# Mutating a minibinder against acylneuraminate cytidylyltransferase

Our target is acylneuraminate cytidylyltransferase from a Parcubacteria group bacterium.

Target sequence: MNIVAIVQARMGSNRLPGKVLKDISGKPMLWHVTERIRHCKNVNSIIVATTNNKEDSIIANLAVKWGINIFRGNEDDVLSRFYMGAKQYTADIIVRVTADSPLIDPDRIDEAINLLIDDNCDYINPDRNYSLLPRGIRAEVFPFKALERAHQEAQSRSDREHVTSFIQREKALFKYGWLKGRNEFQRPSLRFVVDENADLHFIKKIYSKLYKYPEIISLDDVFRLLEAENNLLEINKHVIQKNH

Starting binder: MRYRLTISNATPFDLQIFKWLRGDYPEYTPTSVIFDEDKLAIVQELVEAMKKFSNATLEIEEIE

Backbone model:
């Protein structure tokens, strides 16, 4: 069984241009995302999926330097990039990660993979609020057959942009699994994704206090830090989460 | 046969990207890198990529 993490990354960002390459403790944000995924027990390989746009050659060049597989495809059809990348690398199960999640949690990824396999389901938590986890620490997991069906049948621009919205919506076509987050991690109002400078500042503060190359930051240590230094929560509290 | 890539009028973000891109090249300063002809095509591609999101000035000149 070939389990492939596909990290979508592009230089384009309306609110924070080039955000995936912003520095966090001496390494690009994208580098931290891929390094954290390397700690998954169940992931066999990582692909960075980027676009054919000229500026994204920067991302492709860096991924090669880091020894990470690359797929490049159409800018607007994200679903097609995922499908074609998964097909090229013969993925049986896809872990979808966005490059703006520098605290993506490998243990939460492994839990989702295990449930998907054990329950033989097509997607975990079609209601994304079910887990009660903060934004930016979990990934989406689905088998190639579900991705292939979405690629073949999803027609709207929105479904093609958001990759899994067809899977989440078409309840008659897909079998769902349900996974509640660990009690101590149930803080659904927190944001560990980076969309704006305030988010980046928040992440940089966490990293400055906890990160020790080459180890990755544990989620337990993040929550202990935020309990001890409650004022850190004010840094990105005002950021409005955009809808899918 | 040898070339110098120079960056000027660069933001701190541009310089950080420049630093990561020059990677393994042995001859560099904070704003320049020397490379051999066999890397010219890829360096030219990276210059065009930088121009898509940066106002920095990137110049390639032959030096030997």
């Amino acid at each position: 069984m070939n389990i492939v993490a596909i990290v979508q990354a592009r230089m384009g960002s309306n609110r924070l241009p080039g955000k995936v390459l912003k520095d966090i403790s001496g390494k690009p944000m994208l580098w931290h995302v891929t390094e954290r995924i390397r700690h998954c027990k169940n992931v066999n390989s990582i692909i960075v999926a980027t676009t054919n746009n000229k500026e994204d050659s920067i991302i492709a060049n860096l991924a090669v330097k880091w020894g990470i597989n690359i797929f490049r495809g159409n800018e607007d059809d994200v679903l097609s990039r995922f499908y074609m990348g998964a097909k090229q690398y013969t993925a049986d199960i896809i872990v979808r990660v966005t490059a703006d999640s520098p605290l993506i949690d490998p243990d939460r990824i492994d839990e989702a993979i295990n449930l998907l396999i054990d329950d033989n389901c097509d997607y975990i938590n079609p209601d994304r609020n079910y887990s009660l986890l903060p934004r930016g620490i979990r990934a989406e997991v689905f088998p190639f057959k579900a991705l292939e069906r979405a690629h073949q049948e999803a027609q709207s621009r929105s479904d093609r942009e958001h990759v899994t919205s067809f899977i989440q919506r078409e309840k008659a076509l897909f079998k769902y699994g349900w996974l509640k987050g660990r009690n101590e991690f149930q803080r659904p109002s927190l944001r560990f994704v980076v969309d704006e400078n305030a988010d980046l500042h928040f992440i940089k503060k966490i990293y400055s206090k906890l990160y020790k190359y080459p180890e990755i930051i544990s989620l337990d240590d993040v929550f202990r830090l935020l309990e001890a230094e409650n004022n850190l929560l004010e840094i990105n509290k005002h950021v409005i989460q955009k809808n899918h | 046969m040898r070339y110098r890539l120079t960056i000027s009028n660069a933001t701190p973000f541009d310089l950080q990207i420049f630093k990561w891109l020059r990677g393994d090249y042995p001859e560099y300063t904070p704003t320049s890198v020397i490379f051999d002809e066999d890397k010219l095509a890829i360096v030219q591609e990276l210059v065009e990529a930088m121009k898509k999101f940066s106002n920095a000035t990137l110049e390639i000149e032959e030096i030997e």

Every structure and outcome we discuss is a computer prediction, and none has been tested at the bench.

## Round 1: L21F and A49S

We begin with L21F and A49S, which together are predicted to impair binding relative to the starting design, our template. In the binder's first helix, Leu21 lies against the target's Ile58, Asn61 and Leu62. Phenylalanine gives these up for Lys65, to which the backbone is already hydrogen bonded.

In the second helix, Ala49 touches the target's Glu55 and Ile58, whereas serine meets Ser57 and hydrogen bonds to the nearby target backbone. The new bonds may not repay the lost hydrophobic contact, though we cannot separate the two mutations. We keep the template.

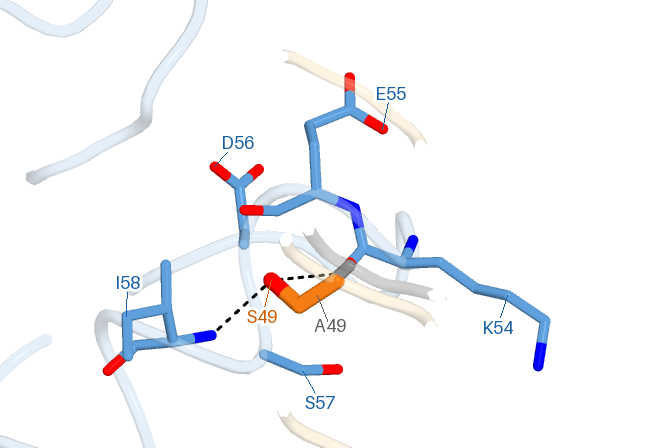
A49S beside the target's Lys54, Glu55, Ser57 and Ile58, with the old side chain gray, the new one orange and target residues blue. Dashes in these pictures mark polar contacts in a single prediction; some don't hold up in repeat predictions, and the text doesn't count them.

## Round 2: I17A and L46I

Next come I17A and L46I, and the predicted effect is strongly negative. Binder Ile17, in the first helix, only grazes the target's Ile58, while Leu46, in the second, rests on Ile58 and Asn61. The variant cannot be placed reliably. Shrinking one side chain and moving the other's branch point might disturb either the interface or the binder's own core.

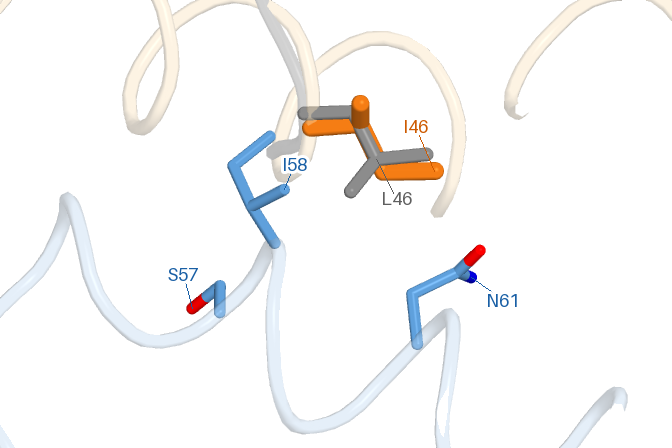
L46I laid onto the earlier pose, near the target's Ser57, Ile58 and Asn61.

## Round 3: N9G and L46F

N9G with L46F is predicted to improve binding greatly. Position 9, in a binder loop, makes no lasting target contact as either residue. Phe46 keeps the leucine's contacts with the target's Ile58 and Asn61 and adds Ser57. The binder also shifts, carrying its Phe13 from the target's Gly18, Leu21 and Lys22 toward Asp23, Gly26 and Lys27.

A broad ring covering more of the target helix is a tempting explanation, but glycine could also help by relaxing the loop. Both mutations enter the template.

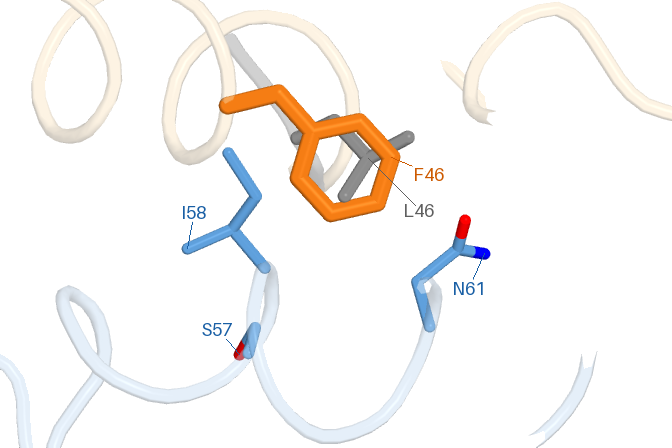
L46F with the target's Ser57, Ile58 and Asn61.

## Round 4: K51D and E64D

With K51D and E64D, predicted binding is essentially unchanged. Neither binder position, one in the second helix and one at the chain's end, engages the target steadily before or after. That probably explains why even a charge reversal is tolerated. The template stays.

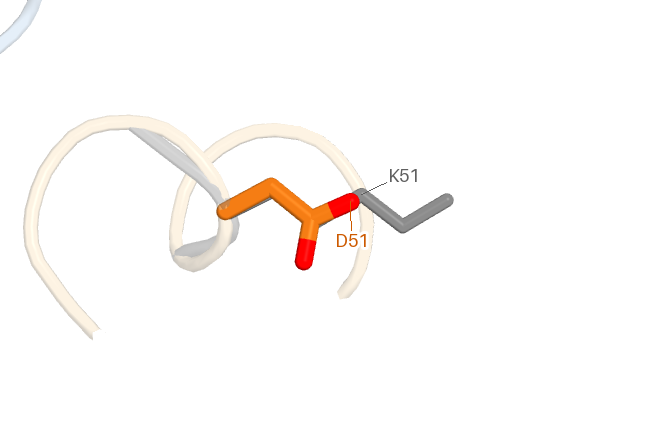
K51D, with no target residue close enough to draw.

## Round 5: L21R and K52R

The pair L21R and K52R is predicted to impair binding severely. Binder Leu21 sits on the target's Ile58, Asn61 and Leu62, a largely hydrophobic spot that seems ill suited to a charge. Lys52, in the binder's second helix, touches the target's Met11 and Pro17, hydrogen bonds to the Lys22 backbone and forms a salt bridge with Glu55. No trustworthy pose emerges with the arginines, and either could be responsible.

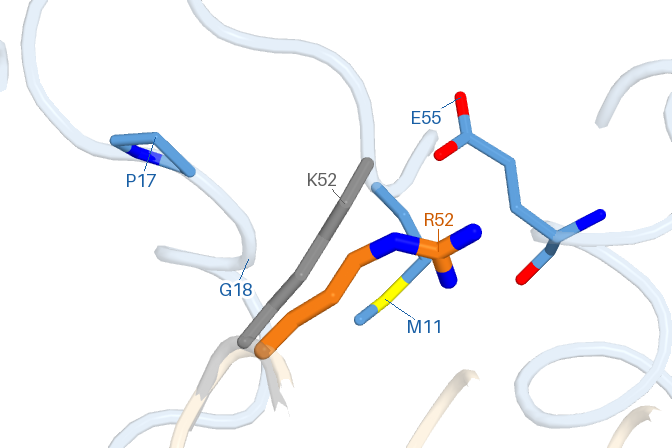
K52R laid onto the earlier pose, near the target's Met11, Pro17, Gly18 and Glu55.

## Round 6: Q16W and F46L

For Q16W and F46L, the predicted effect is strongly negative. Gln16, in the binder's first helix, hydrogen bonds to the target's Lys27 and the Gly26 backbone. Tryptophan loses those bonds and, as the binder shifts, lands by the target's Glu55. The restored Leu46 meets the target's Leu62 in place of Ser57, Ile58 and Asn61. This fits a useful role for Phe46, but the lost hydrogen bonds could matter as much.

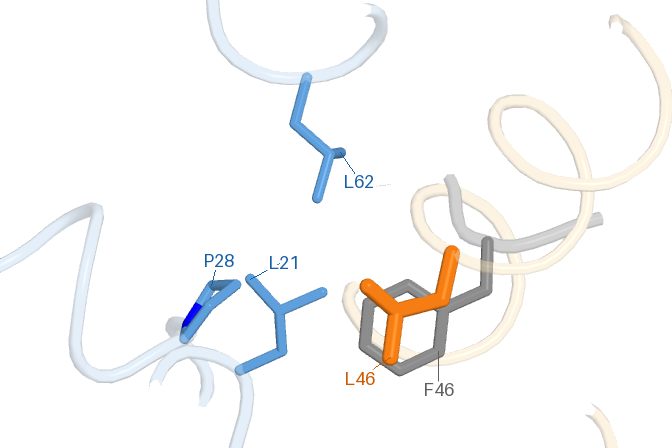
F46L near the target's Leu21, Pro28 and Leu62, with the old binder laid onto the new pose.

## Round 7: K52A

Now take K52A alone, which is predicted to impair binding sharply. Alanine touches the target's Lys54 and Glu55 but loses the salt bridge and the reach to Met11, Pro17 and Lys22, and the binder shifts. We can infer that lysine's length, its charge or both help hold this template in place.

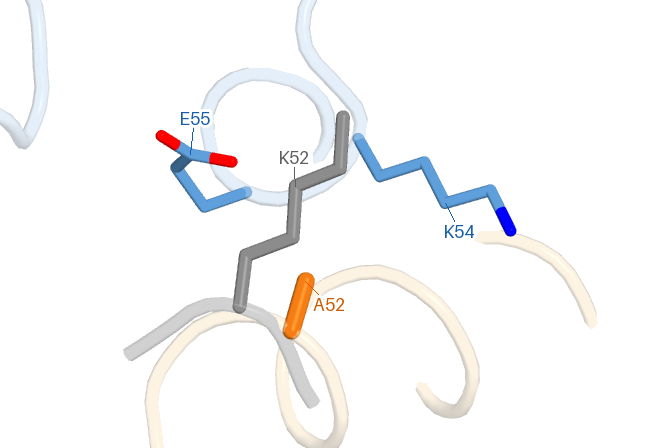
K52A near the target's Lys54 and Glu55, with the old binder laid onto the new pose.

## Round 8: F13Y

F13Y has a large negative predicted effect. Phe13, in the binder's first helix, lies over the target's Asp23, Gly26, Lys27 and Pro28. With tyrosine, the binder docks differently and this residue ends up at the target's Lys54. The original site may have no room or partner for a hydroxyl.

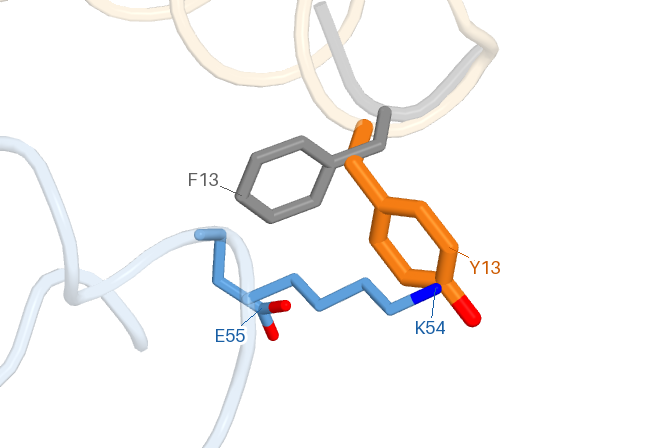
F13Y near the target's Lys54 and Glu55, with the old binder laid onto the new pose.

## Round 9: F53Y

The same swap in a binder loop, F53Y, is predicted to impair binding heavily. Phe53 nestles among the target's Met11, Leu21, Lys22 and Ile58, and the tyrosine variant finds no dependable pose. Burying a hydroxyl among such mostly nonpolar neighbours is plausibly costly.

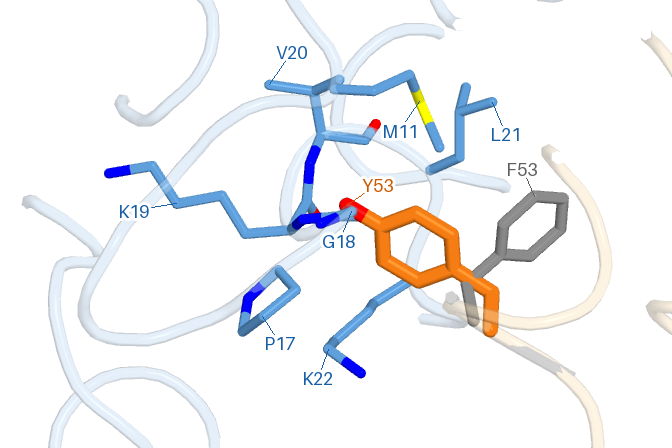
F53Y laid onto the earlier pose, near the target's Met11, Pro17, Leu21 and Lys22.

## Round 10: F13E

For F13E, the predicted effect is negative. Like tyrosine, glutamate leaves the target's Asp23, Gly26, Lys27 and Pro28 for Lys54 in a different pose, suggesting that the site prefers a nonpolar ring. The contacts do not explain why this setback is smaller than tyrosine's.

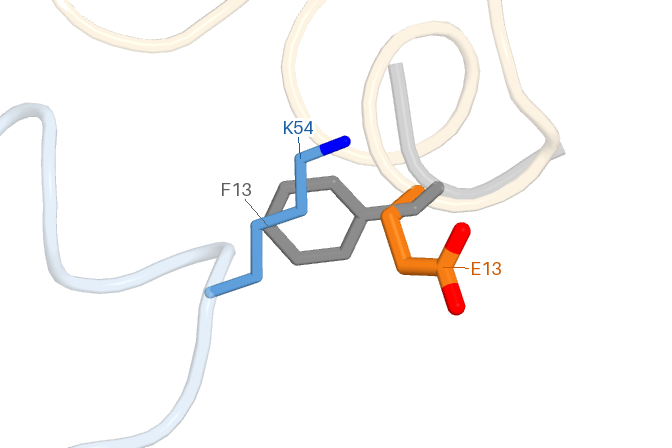
F13E near the target's Lys54, with the old binder laid onto the new pose.

## Round 11: E45F

E45F is predicted to impair binding greatly. Glu45, in the binder's second helix, leans on the target's Lys54 and hydrogen bonds to Ser57. A phenyl ring cannot make that bond, and the variant's placement is uncertain. This spot appears to want a polar partner.

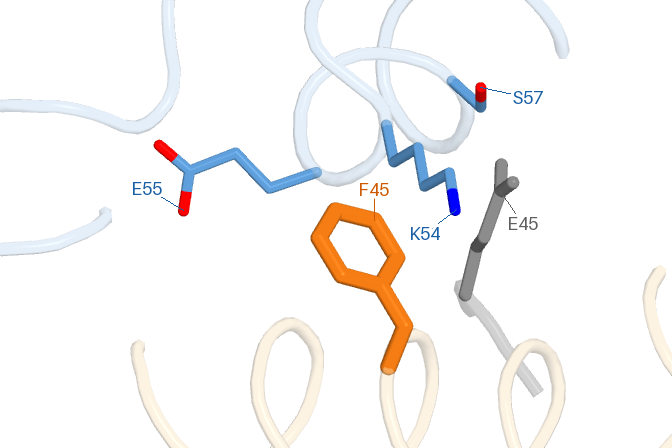
E45F with the target's Lys54, Glu55 and Ser57.

## Round 12: F13Y and L21I

Combining F13Y with L21I gives a strongly negative predicted effect. The binder again docks differently, with Tyr13 at the target's Lys54. Binder Ile21 only brushes the target's Ile58, where leucine also reaches Asn61 and Leu62. Since F13Y alone is already very damaging, we learn little about isoleucine beyond its offering no rescue.

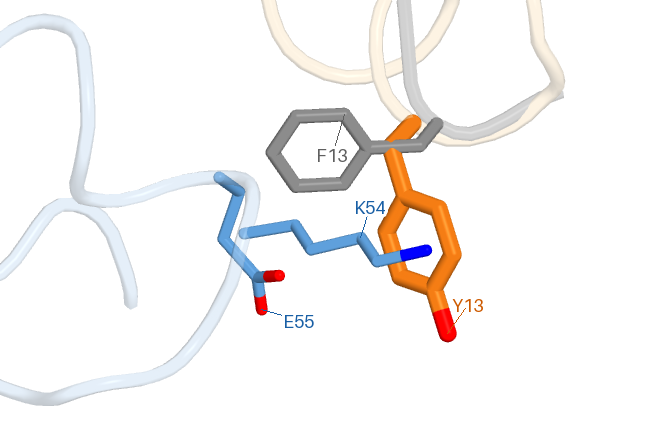
F13Y near the target's Lys54 and Glu55, with the old binder laid onto the new pose.

## Round 13: K52H

K52H is predicted to impair binding severely, leaving no credible pose. Histidine is shorter and stiffer than lysine and usually neutral, so it probably cannot both reach the target's Met11 and Pro17 and pair with Glu55.

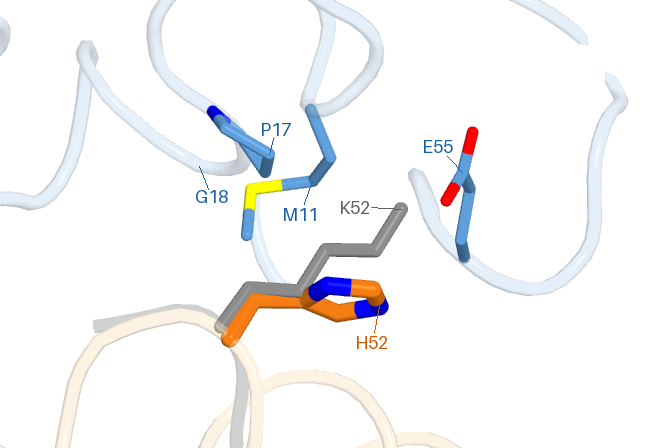
K52H laid onto the earlier pose, near the target's Met11, Pro17, Gly18 and Glu55.

## Round 14: K52E

Reversing the charge with K52E has a large negative predicted effect. The binder shifts, and Glu52 lies against the target's Lys54 and Glu55. The salt bridge to Glu55 becomes a close approach of like charges, which likely adds repulsion to the loss of lysine's contacts.

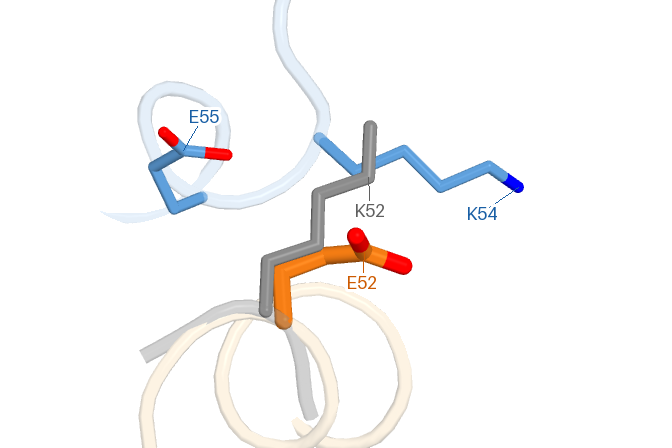
K52E near the target's Lys54 and Glu55, with the old binder laid onto the new pose.

## Round 15: F13M

F13M is predicted to impair binding substantially, and the variant cannot be docked with confidence. Methionine is nonpolar but flexible and lacks a flat face to lay over the target's Gly26 and Pro28. Alongside tyrosine and glutamate, it suggests that position 13 needs both a ring's shape and a nonpolar surface.

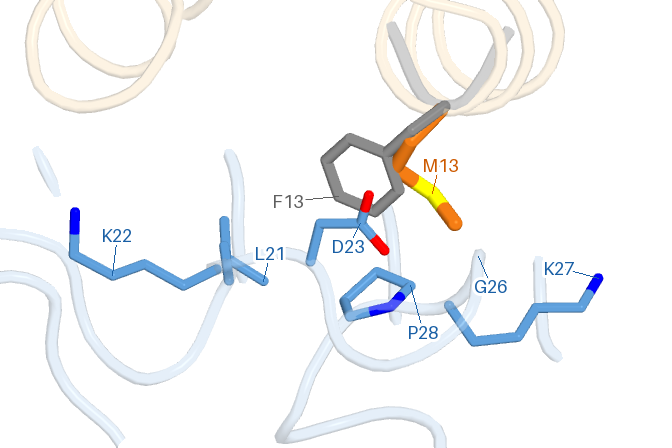
F13M laid onto the earlier pose, near the target's Asp23, Gly26, Lys27 and Pro28.

## Round 16: R22F

For R22F, the predicted effect is positive. Position 22, in the binder's first helix, has no steady hold on the target as either residue. Yet the binder shifts, and its Phe13 returns to the target's Gly18, Leu21 and Lys22, so that ring is not tied to a single patch. The contacts do not explain the gain, which may be indirect. R22F joins the template.

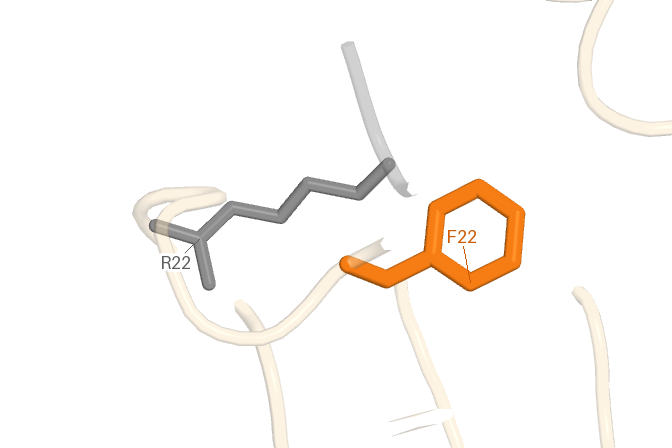
R22F, with no target residue close enough to draw.

## Round 17: D24L

D24L is predicted to impair binding greatly. Asp24, in a binder loop, forms a salt bridge with the target's Lys65, while leucine makes no lasting contact. Binder Phe53 also slips from the target's Glu55 and Ile58 toward Pro17 and Gly18. The charge pair probably secures this edge of the interface, and we keep the template.

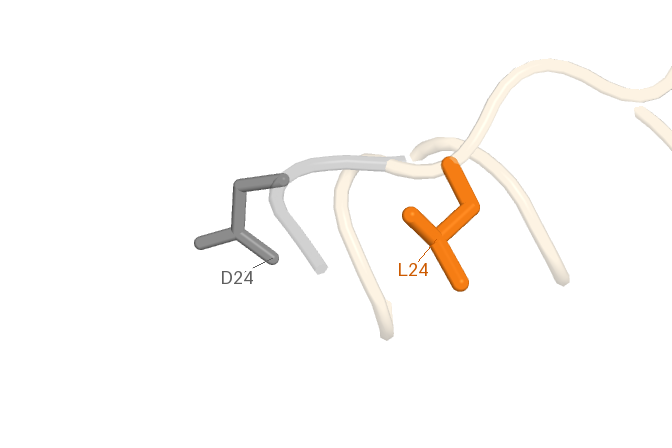
D24L with the old binder laid onto the new pose and no target residue close enough to draw.

## The resulting design

Our best design carries N9G, R22F and L46F. It has a confidently modelled interface and is predicted to bind far better than the start.

Final binder: MRYRLTISGATPFDLQIFKWLFGDYPEYTPTSVIFDEDKLAIVQEFVEAMKKFSNATLEIEEIE

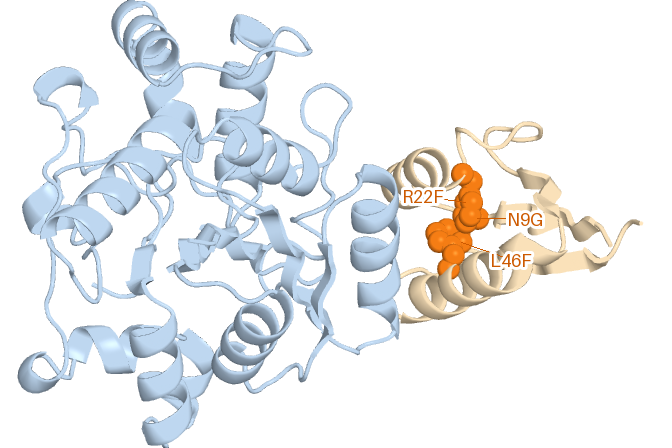
The whole final complex, with the target pale blue, the binder pale orange and side chains that differ from the start as orange spheres.

## What this target wants

The predictions favor a hydrophobic centre around the target's Ile58, met by binder Ile17, Phe46, Ala49 and Phe53. Beside it, binder Leu21 covers the target's Asn61 and Leu62. Binder Phe13 and Trp20 cover the target loop from Gly18 to Pro28, with Trp20 hydrogen bonding to the Gly26 backbone. The evidence is most direct for phenylalanine at 13 and 53; positions 17, 21, 46 and 49 change only in pairs, and Trp20 is never varied.

Around that centre, the predictions favor polar partners: binder Asp24 for the target's Lys65, and Glu45 for Ser57 and Asn61. They also favor lysine at 52 near the target's Glu55, although its replacements are tried only on an earlier template, and the final model shows that contact without the salt bridge.

They disfavor adding a hydroxyl to Phe13 or Phe53, removing the ring at 13, replacing Lys52 with a short, neutral or acidic side chain, and making positions 24 or 45 hydrophobic. Positions away from the target still deserve a look, since phenylalanine at 22 improves predicted binding with no steady contact of its own.